Interviewer: The most striking feature of this site is a phenylalanine, greasy and aromatic, exposed on a loop among mostly polar and charged neighbors. It belongs to an FHA domain-containing protein from Agromyces, and the binder is an antibody Fv. Residues are numbered straight along each chain as shown, not by an antibody scheme. The target sequence is MVFGSGLVGRNPVAQPGEHFDHLVQIADRTLSVSKTHLEFGEHDGILWVADRFSGNGTIVRRPDDGALRCEPGRRYLVPRGSRVELASQFFEVG
The starting VH and VL are VH: EVQLVESGGGLVQPGGSLRLSCAASGFTFSDYYIHWVRQSPGKGLEWVARIYPKVGSTRYADSVKGRFTISADTSKNTAYLQMNSLRAEDTAIYYCSRQLLPGNSAFDYWGQGTLVTVSS VL: DIQMTQSPILLSASVGDRVTITCRASQDILYFLAWYQQRTNGSPRLLIYSASNLQSGVPSRFSGSRSGTDFTLTISSLQPEDIADYYCQQLFNVPFTFGAGTKVEIK

Predicted complex (target, then binder):
Amino acid sequence: MVFGSGLVGRNPVAQPGEHFDHLVQIADRTLSVSKTHLEFGEHDGILWVADRFSGNGTIVRRPDDGALRCEPGRRYLVPRGSRVELASQFFEVG
Amino acid sequence: EVQLVESGGGLVQPGGSLRLSCAASGFTFSDYYIHWVRQSPGKGLEWVARIYPKVGSTRYADSVKGRFTISADTSKNTAYLQMNSLRAEDTAIYYCSRQLLPGNSAFDYWGQGTLVTVSS
Amino acid sequence: DIQMTQSPILLSASVGDRVTITCRASQDILYFLAWYQQRTNGSPRLLIYSASNLQSGVPSRFSGSRSGTDFTLTISSLQPEDIADYYCQQLFNVPFTFGAGTKVEIK
Repeated sequence: MVFGSGLVGRNPVAQPGEHFDHLVQIADRTLSVSKTHLEFGEHDGILWVADRFSGNGTIVRRPDDGALRCEPGRRYLVPRGSRVELASQFFEVG
Repeated sequence: EVQLVESGGGLVQPGGSLRLSCAASGFTFSDYYIHWVRQSPGKGLEWVARIYPKVGSTRYADSVKGRFTISADTSKNTAYLQMNSLRAEDTAIYYCSRQLLPGNSAFDYWGQGTLVTVSS
Repeated sequence: DIQMTQSPILLSASVGDRVTITCRASQDILYFLAWYQQRTNGSPRLLIYSASNLQSGVPSRFSGSRSGTDFTLTISSLQPEDIADYYCQQLFNVPFTFGAGTKVEIK
């Protein structure tokens, strides 16, 4: 479980002037996950994600059956029980 | 020192075209969103367009879609707003501003603005 | 589109008064709300980002707060140089909409 804001990717790096609490590395030997793939944050117990213009995109699968390909740079609320997919990799929101 | 300087405003007839420039300095231009925001007495501040120069991604307000094009030349650290099919309601002071990527929620630097007047 | 309803339109107060300006978002925008100051003939200046964070170089008499979709800018002790227009802006998603503004003047 993570709190605050962060980046997820194969080797995530904040840009100059950015401040993130977490840099979350995902192992991906297929190289389908971008180095800096998505951004996330938590507020009031709600997770949001935003695709960082990744090569293969980000998909959010909500527990009530909605799969949504994220528009790059747009924030999406991610309820508990959702799956966030980064190309061939994923994490689940608990 | 971060600076944004707009230019290219002026008087133009309805249906005409105008190209605004936003010259940036003092920061790594491609790392920031660049926005155009306009201000008029009747409508206040209105967001117009955004570009992420690193990848060329753009977004537009519905009121300008199909008429305005935002672009960037990273070699010149300059963003542009090409305005076509201008209407009287496009009359405004046009500002450019910068925003860090989604992790920071503000337009932290603004230029001085350039006036666009659309009138017969 | 997310509408930002800002009030009051005009605020007259005395030097030293505590003044508050509010914005209400038409939907949940979390903390993605900024406050700007614009003096006569000037460009907007960032005061508060992420609802409550004071921008570097802004006097500590300015503060921001959030309760649900209601956001407040507070000036704890109004100074003559605070005569300006003030705007909120949501930055949750495009289009990044602004409040209509609040003119602050000294009576």
What does the starting design do with that phenylalanine?

Designer: It surrounds it. The phenylalanine is F53 of the target, and VH Y33, Y52, V55 and S57 all pack against it. Nearby, VH R59 forms a salt bridge with target E71. On the other side, VL F32 lies against target W48 and R75, VL N93 reaches the R74 and R75 stretch, and VL R66 pairs with target D44. Everything here, structures and verdicts alike, is a model's prediction; no experiment stands behind it.

Interviewer: Start with a mutation in the third VL loop: F96L. How does it fare?

Designer: F96L is predicted to be helpful, so it joins the best design so far. Neither the old phenylalanine nor the new leucine has a lasting contact with the target. What changes is elsewhere: VH L101 now packs on target F53. The benefit may therefore be indirect, through a shift in the neighboring loops, but the contacts don't settle it.

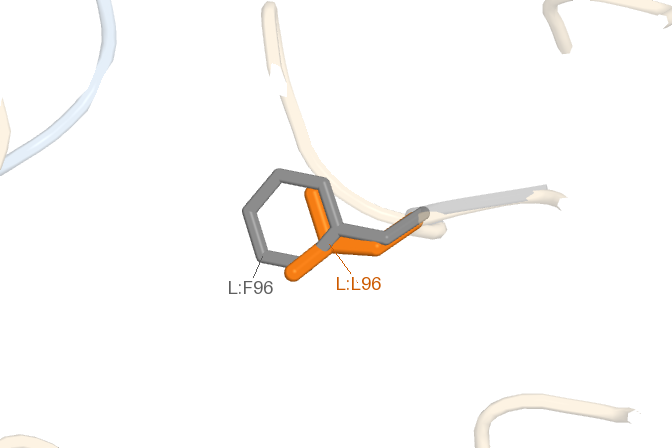
VL F96L, with the old side chain in gray and the new one in orange; no target residue, which would be blue, is close enough to be drawn. Each close-up shows one of several predicted models, with close polar atoms joined by dashes; only those that persist from model to model count as bonds in the text.

Interviewer: Now the second VH loop, where a small polar residue becomes an acidic one: S57D.

Designer: The S57D mutant is more likely to bind, by the model, and it becomes the best design so far. Serine packs on target F53, and so does aspartate. VH R59 also picks up a hydrogen bond to the backbone of target P72. Perhaps a somewhat larger polar side chain sits better beside F53, but the contact at this position is the same before and after, so that is only a guess.

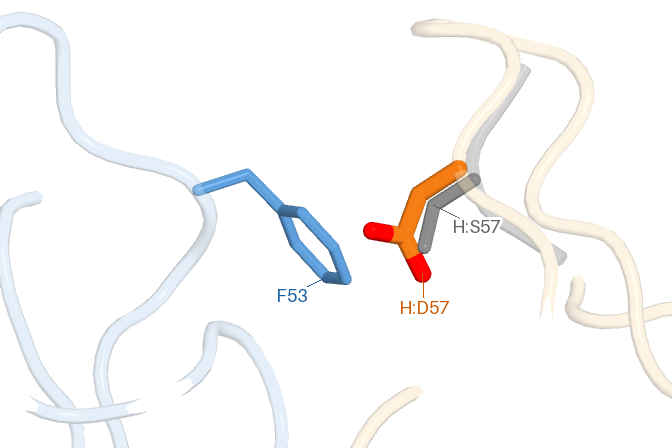
VH S57D beside target F53.

Interviewer: In the third VH loop, a glycine gains an acidic side chain: G103D.

Designer: That one is disfavored by the calculation, and the best design so far keeps its glycine. The backbone of G103 hydrogen-bonds to target E39 and R75. With aspartate, both bonds are gone and only a slight touch on R75 remains. Putting a negative charge near the equally negative E39 probably doesn't help.

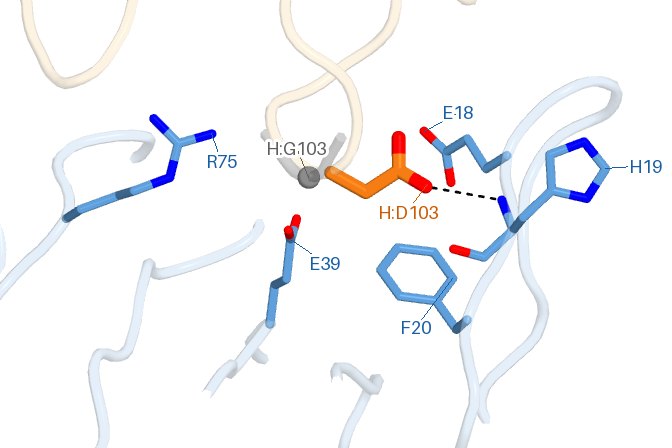
VH G103D, with target E18, H19, F20, E39 and R75.

Interviewer: Back to the third VL loop, where asparagine becomes histidine: N93H.

Designer: N93H is predicted to be very harmful, and it is dropped. In the best design so far, N93 packs on target R74 and R75, and its side chain hydrogen-bonds to the backbone of R75. Histidine keeps only a faint contact with the two arginines. The damage spreads, too: VH Y52 and K54 lose hydrogen bonds to target Q15, and VH R59 loses its bond to the P72 backbone. Two small gains, a VH P102 backbone bond to R75 and VL R66 packing on H43, don't make up for it. The likeliest reason is the loss of the asparagine's polar anchor.

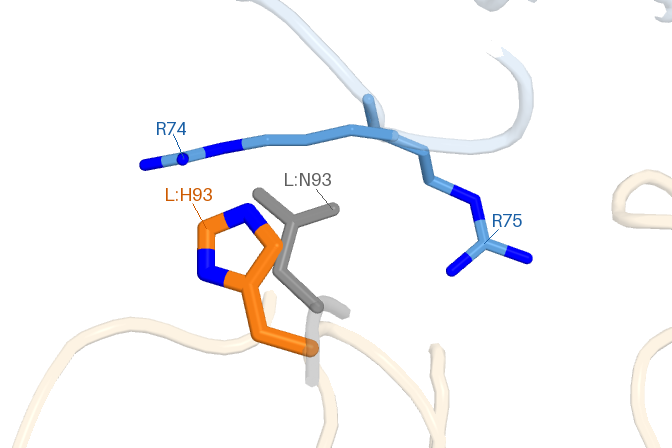
VL N93H, with target R74 and R75.

Interviewer: In the third VH loop, a rigid proline gives way to a small polar residue: P102S.

Designer: P102S is favored by the calculation and is carried forward in the best design so far. The proline only grazes target F20, E39, R52 and R75. The serine settles in: its backbone hydrogen-bonds to target E18, and it packs on E18 and F20. VH R59 gives up its bond to the P72 backbone, yet the mutant still comes out ahead. A small, polar residue probably suits the surroundings of E18 better than proline does.

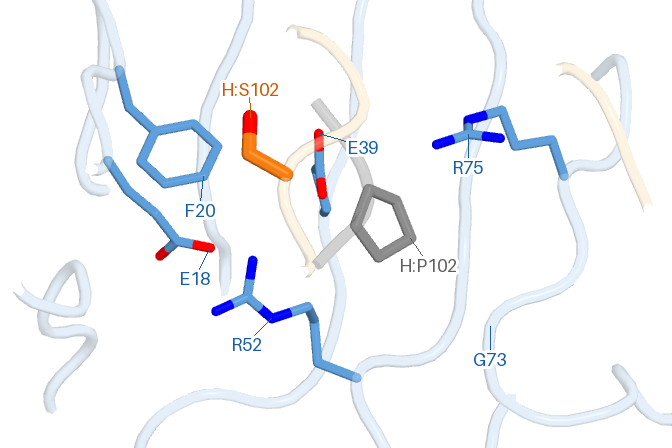
VH P102S, with target E18, F20, E39, R52, G73 and R75.

Interviewer: In the first VH loop, one aromatic residue replaces another: Y32W.

Designer: Predicted to be harmless, with no clear change either way, so the tyrosine stays. Y32 just brushes target P16, and the tryptophan has no lasting contact at all. VH R59 regains its bond to the P72 backbone, without visible benefit. With so little contact to lose, a neutral result is unsurprising.

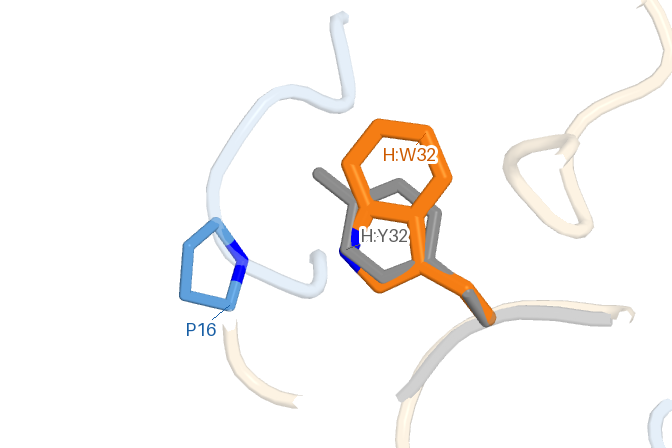
VH Y32W near target P16.

Interviewer: What if the first VL loop loses an aromatic ring, with F32A?

Designer: The F32A mutant is less likely to bind, by the model, and is set aside. F32 packs on target W48 and R75, while alanine only skims R75. The backbone bond from VL F92 to R75 disappears as well. New hydrogen bonds, from the VH G103 backbone to R75 and from VL D28 to H43, don't rescue it. Alanine is presumably too small to replace the ring's broad packing surface.

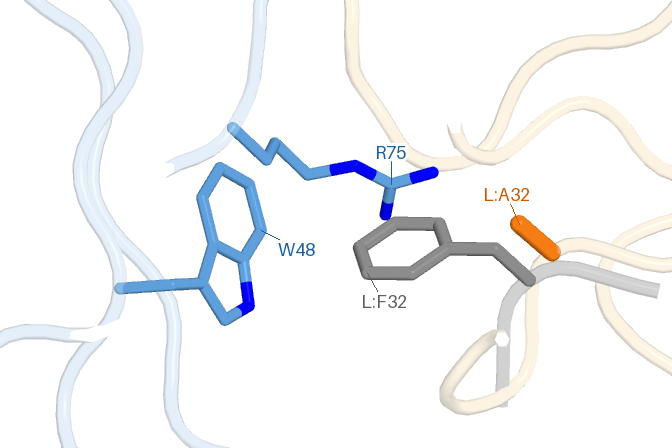
VL F32A, with target W48 and R75.

Interviewer: Return to position 32 of VH, this time with an aliphatic residue: Y32L.

Designer: This mutation is predicted to be harmful, and the best design so far is unchanged. Like the tryptophan, the leucine makes no lasting contact with the target. VH D31 gains a hydrogen bond to target Q15, while VH Y52 loses its own bond to that residue. Since tryptophan is tolerated here and leucine isn't, an aromatic side chain may matter for the loop itself, though the contacts can't prove it.

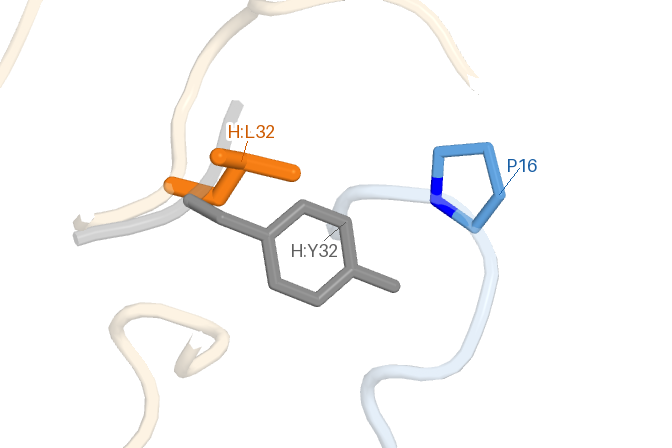
VH Y32L near target P16.

Interviewer: And VH position 103 again, now with histidine: G103H.

Designer: The calculation neither favors nor disfavors it, and the glycine remains. That is curious, because the histidine adds a good deal of contact. It packs on target S5, F20, E39 and W48, hydrogen-bonds to S5, and keeps the backbone bond to E39. The contacts don't explain why all this brings no gain.

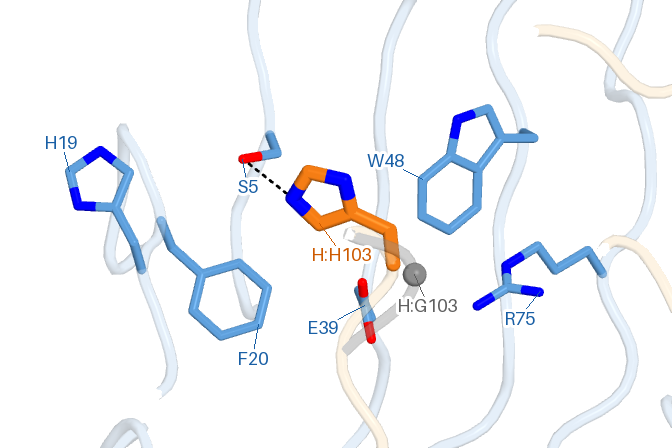
VH G103H, with target S5, H19, F20, E39, W48 and R75.

Interviewer: At VL position 93, the side chain can also be removed altogether: N93G.

Designer: N93G is disfavored by the calculation and goes no further. Glycine makes no lasting contact, so the packing on target R74 and R75 and the side chain's bond to the R75 backbone both vanish. VH Y52 loses its bond to Q15, while the VH G103 backbone gains one to R75. As with histidine, losing the asparagine's polar grip is the probable cause.

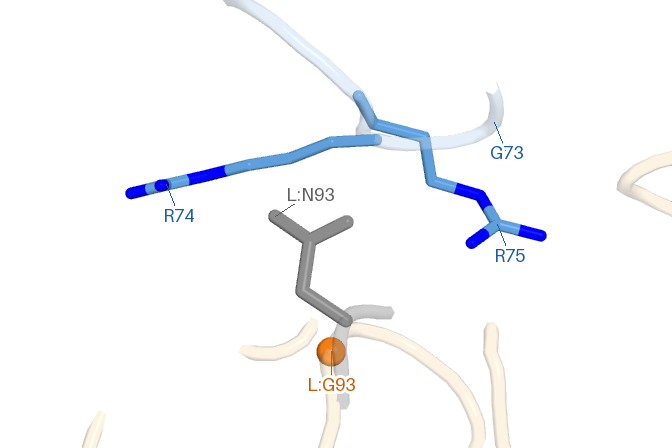
VL N93G, with target G73, R74 and R75.

Interviewer: In the first VH loop, an acidic residue becomes a small neutral one: D31S.

Designer: The model sees it as harmless, about level with the best design so far, which keeps D31. The aspartate packs on target Q15, and the serine hardly reaches it. That contact is probably worth little, since weakening it costs nothing noticeable.

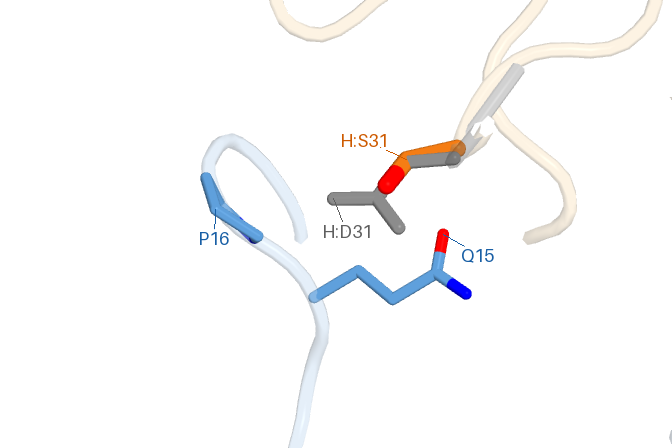
VH D31S, with target Q15 and P16.

Interviewer: Position 57 of VH holds aspartate now. What does D57N do, keeping the shape but removing the charge?

Designer: D57N makes no real difference by the model's reckoning, so the aspartate stays. Both residues pack on target F53. The negative charge itself is therefore probably not what matters here.

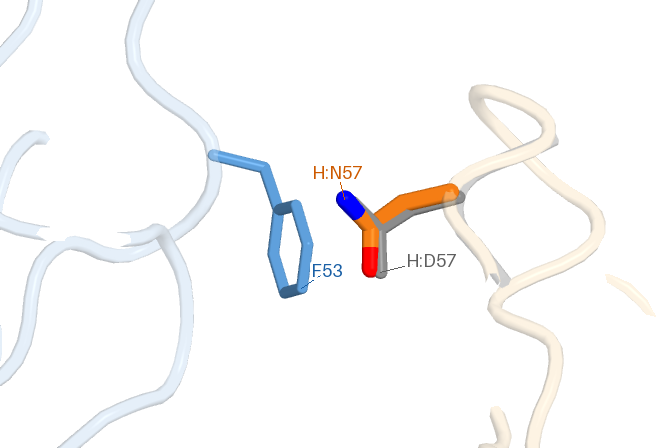
VH D57N beside target F53.

Interviewer: VH position 103 once more, with a long basic side chain: G103K.

Designer: The G103K mutant is less likely to bind, by the model, and is rejected. The contacts look generous: lysine keeps the backbone bond to target E39, packs on E39, W48, A50 and R75, and its side chain bonds to the backbone of G73. But it also brings a positive charge close to R75, which is positive too, and that repulsion may outweigh the gains. VH Y52 loses its bond to Q15 as well.

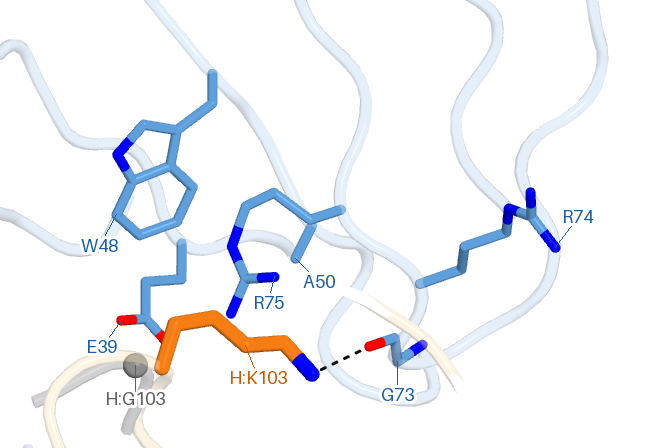
VH G103K, with target E39, W48, A50, G73, R74 and R75.

Interviewer: Next to it, a greasy residue becomes a polar one: L101T.

Designer: L101T is predicted to be harmful, and the leucine stays. L101 packs on target R52 and F53. Threonine swaps that for hydrogen bonds to Q15, E18 and R52, and VH R59 regains its bond to the P72 backbone. The extra polar bonds apparently don't repay the lost hydrophobic packing on F53.

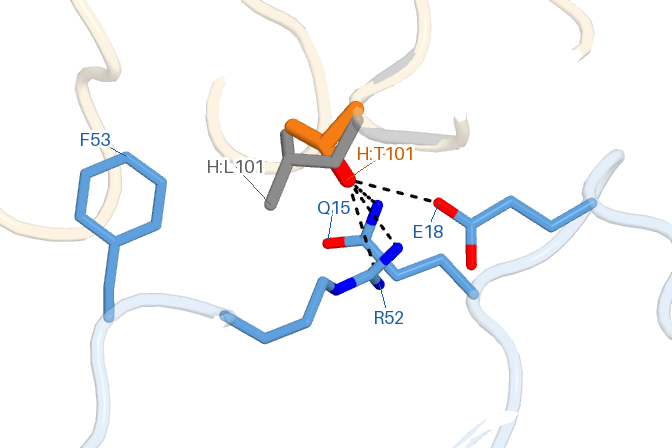
VH L101T, with target Q15, E18, R52 and F53.

Interviewer: And G103R, also in the third VH loop?

Designer: Strongly disfavored by the calculation, so G103 stays. The arginine keeps the backbone bond to target E39, packs on V2, S5 and W48, and hydrogen-bonds to S5. Nothing in those contacts accounts for so large a drop. It is, though, the second basic side chain to fare badly here.

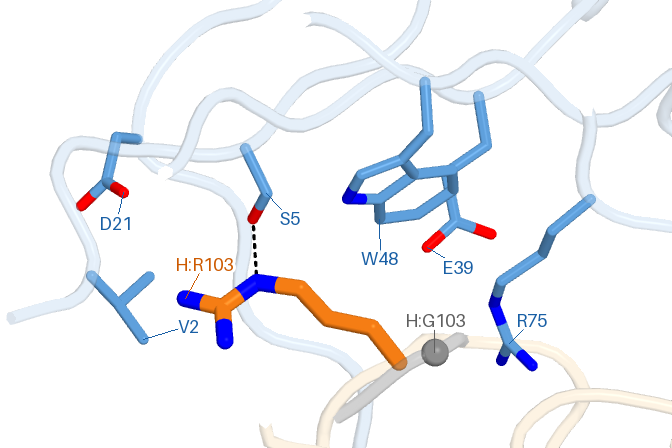
VH G103R, with target V2, S5, D21, E39, W48 and R75.

Interviewer: Where does that leave the design?

Designer: The overall best carries VL F96L and VH S57D/P102S. It is far more likely to bind than the starting design, by the model, and its predicted interface is confident. Its sequences are VH: EVQLVESGGGLVQPGGSLRLSCAASGFTFSDYYIHWVRQSPGKGLEWVARIYPKVGDTRYADSVKGRFTISADTSKNTAYLQMNSLRAEDTAIYYCSRQLLSGNSAFDYWGQGTLVTVSS VL: DIQMTQSPILLSASVGDRVTITCRASQDILYFLAWYQQRTNGSPRLLIYSASNLQSGVPSRFSGSRSGTDFTLTISSLQPEDIADYYCQQLFNVPLTFGAGTKVEIK

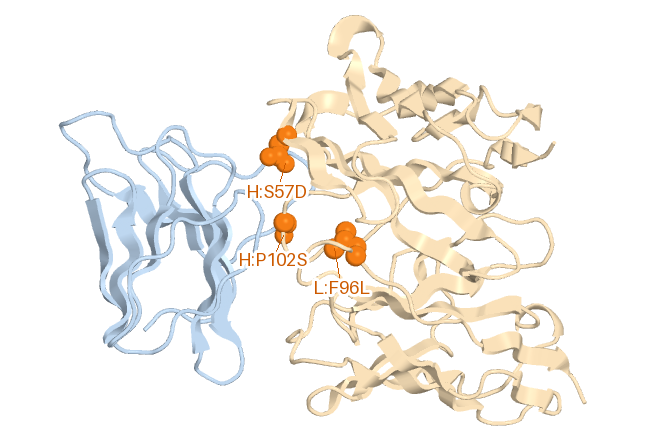
The whole final complex, with the target in pale blue, the binder in pale orange, and the side chains that differ from the start as orange spheres.

Interviewer: So what does this target want from a binder?

Designer: The predictions favor a hydrophobic, largely aromatic cradle around target F53. VH Y33, Y52, V55 and L101 supply it, and a polar residue at VH 57 fits at its edge, charged or not. Of these, only 57 and 101 are tested here, and threonine at 101 is disfavored.

Around target R75, the predictions favor an aromatic ring at VL 32, which also covers W48, and asparagine at VL 93, where neither histidine nor glycine substitutes. VH 102 does better with small, polar serine than with proline, beside E18 and F20. VH 103 is best left as glycine: histidine is merely tolerated, while aspartate, lysine and arginine all do worse, so charge is the thing to avoid. VH 32 seems to prefer an aromatic residue, despite touching little.

Charge pairing also appears in the model, with VH R59 facing E71 and VL R66 facing D44. Neither is mutated here, so keeping them is sensible rather than proven. And more contacts don't guarantee a better prediction, as position 103 shows repeatedly.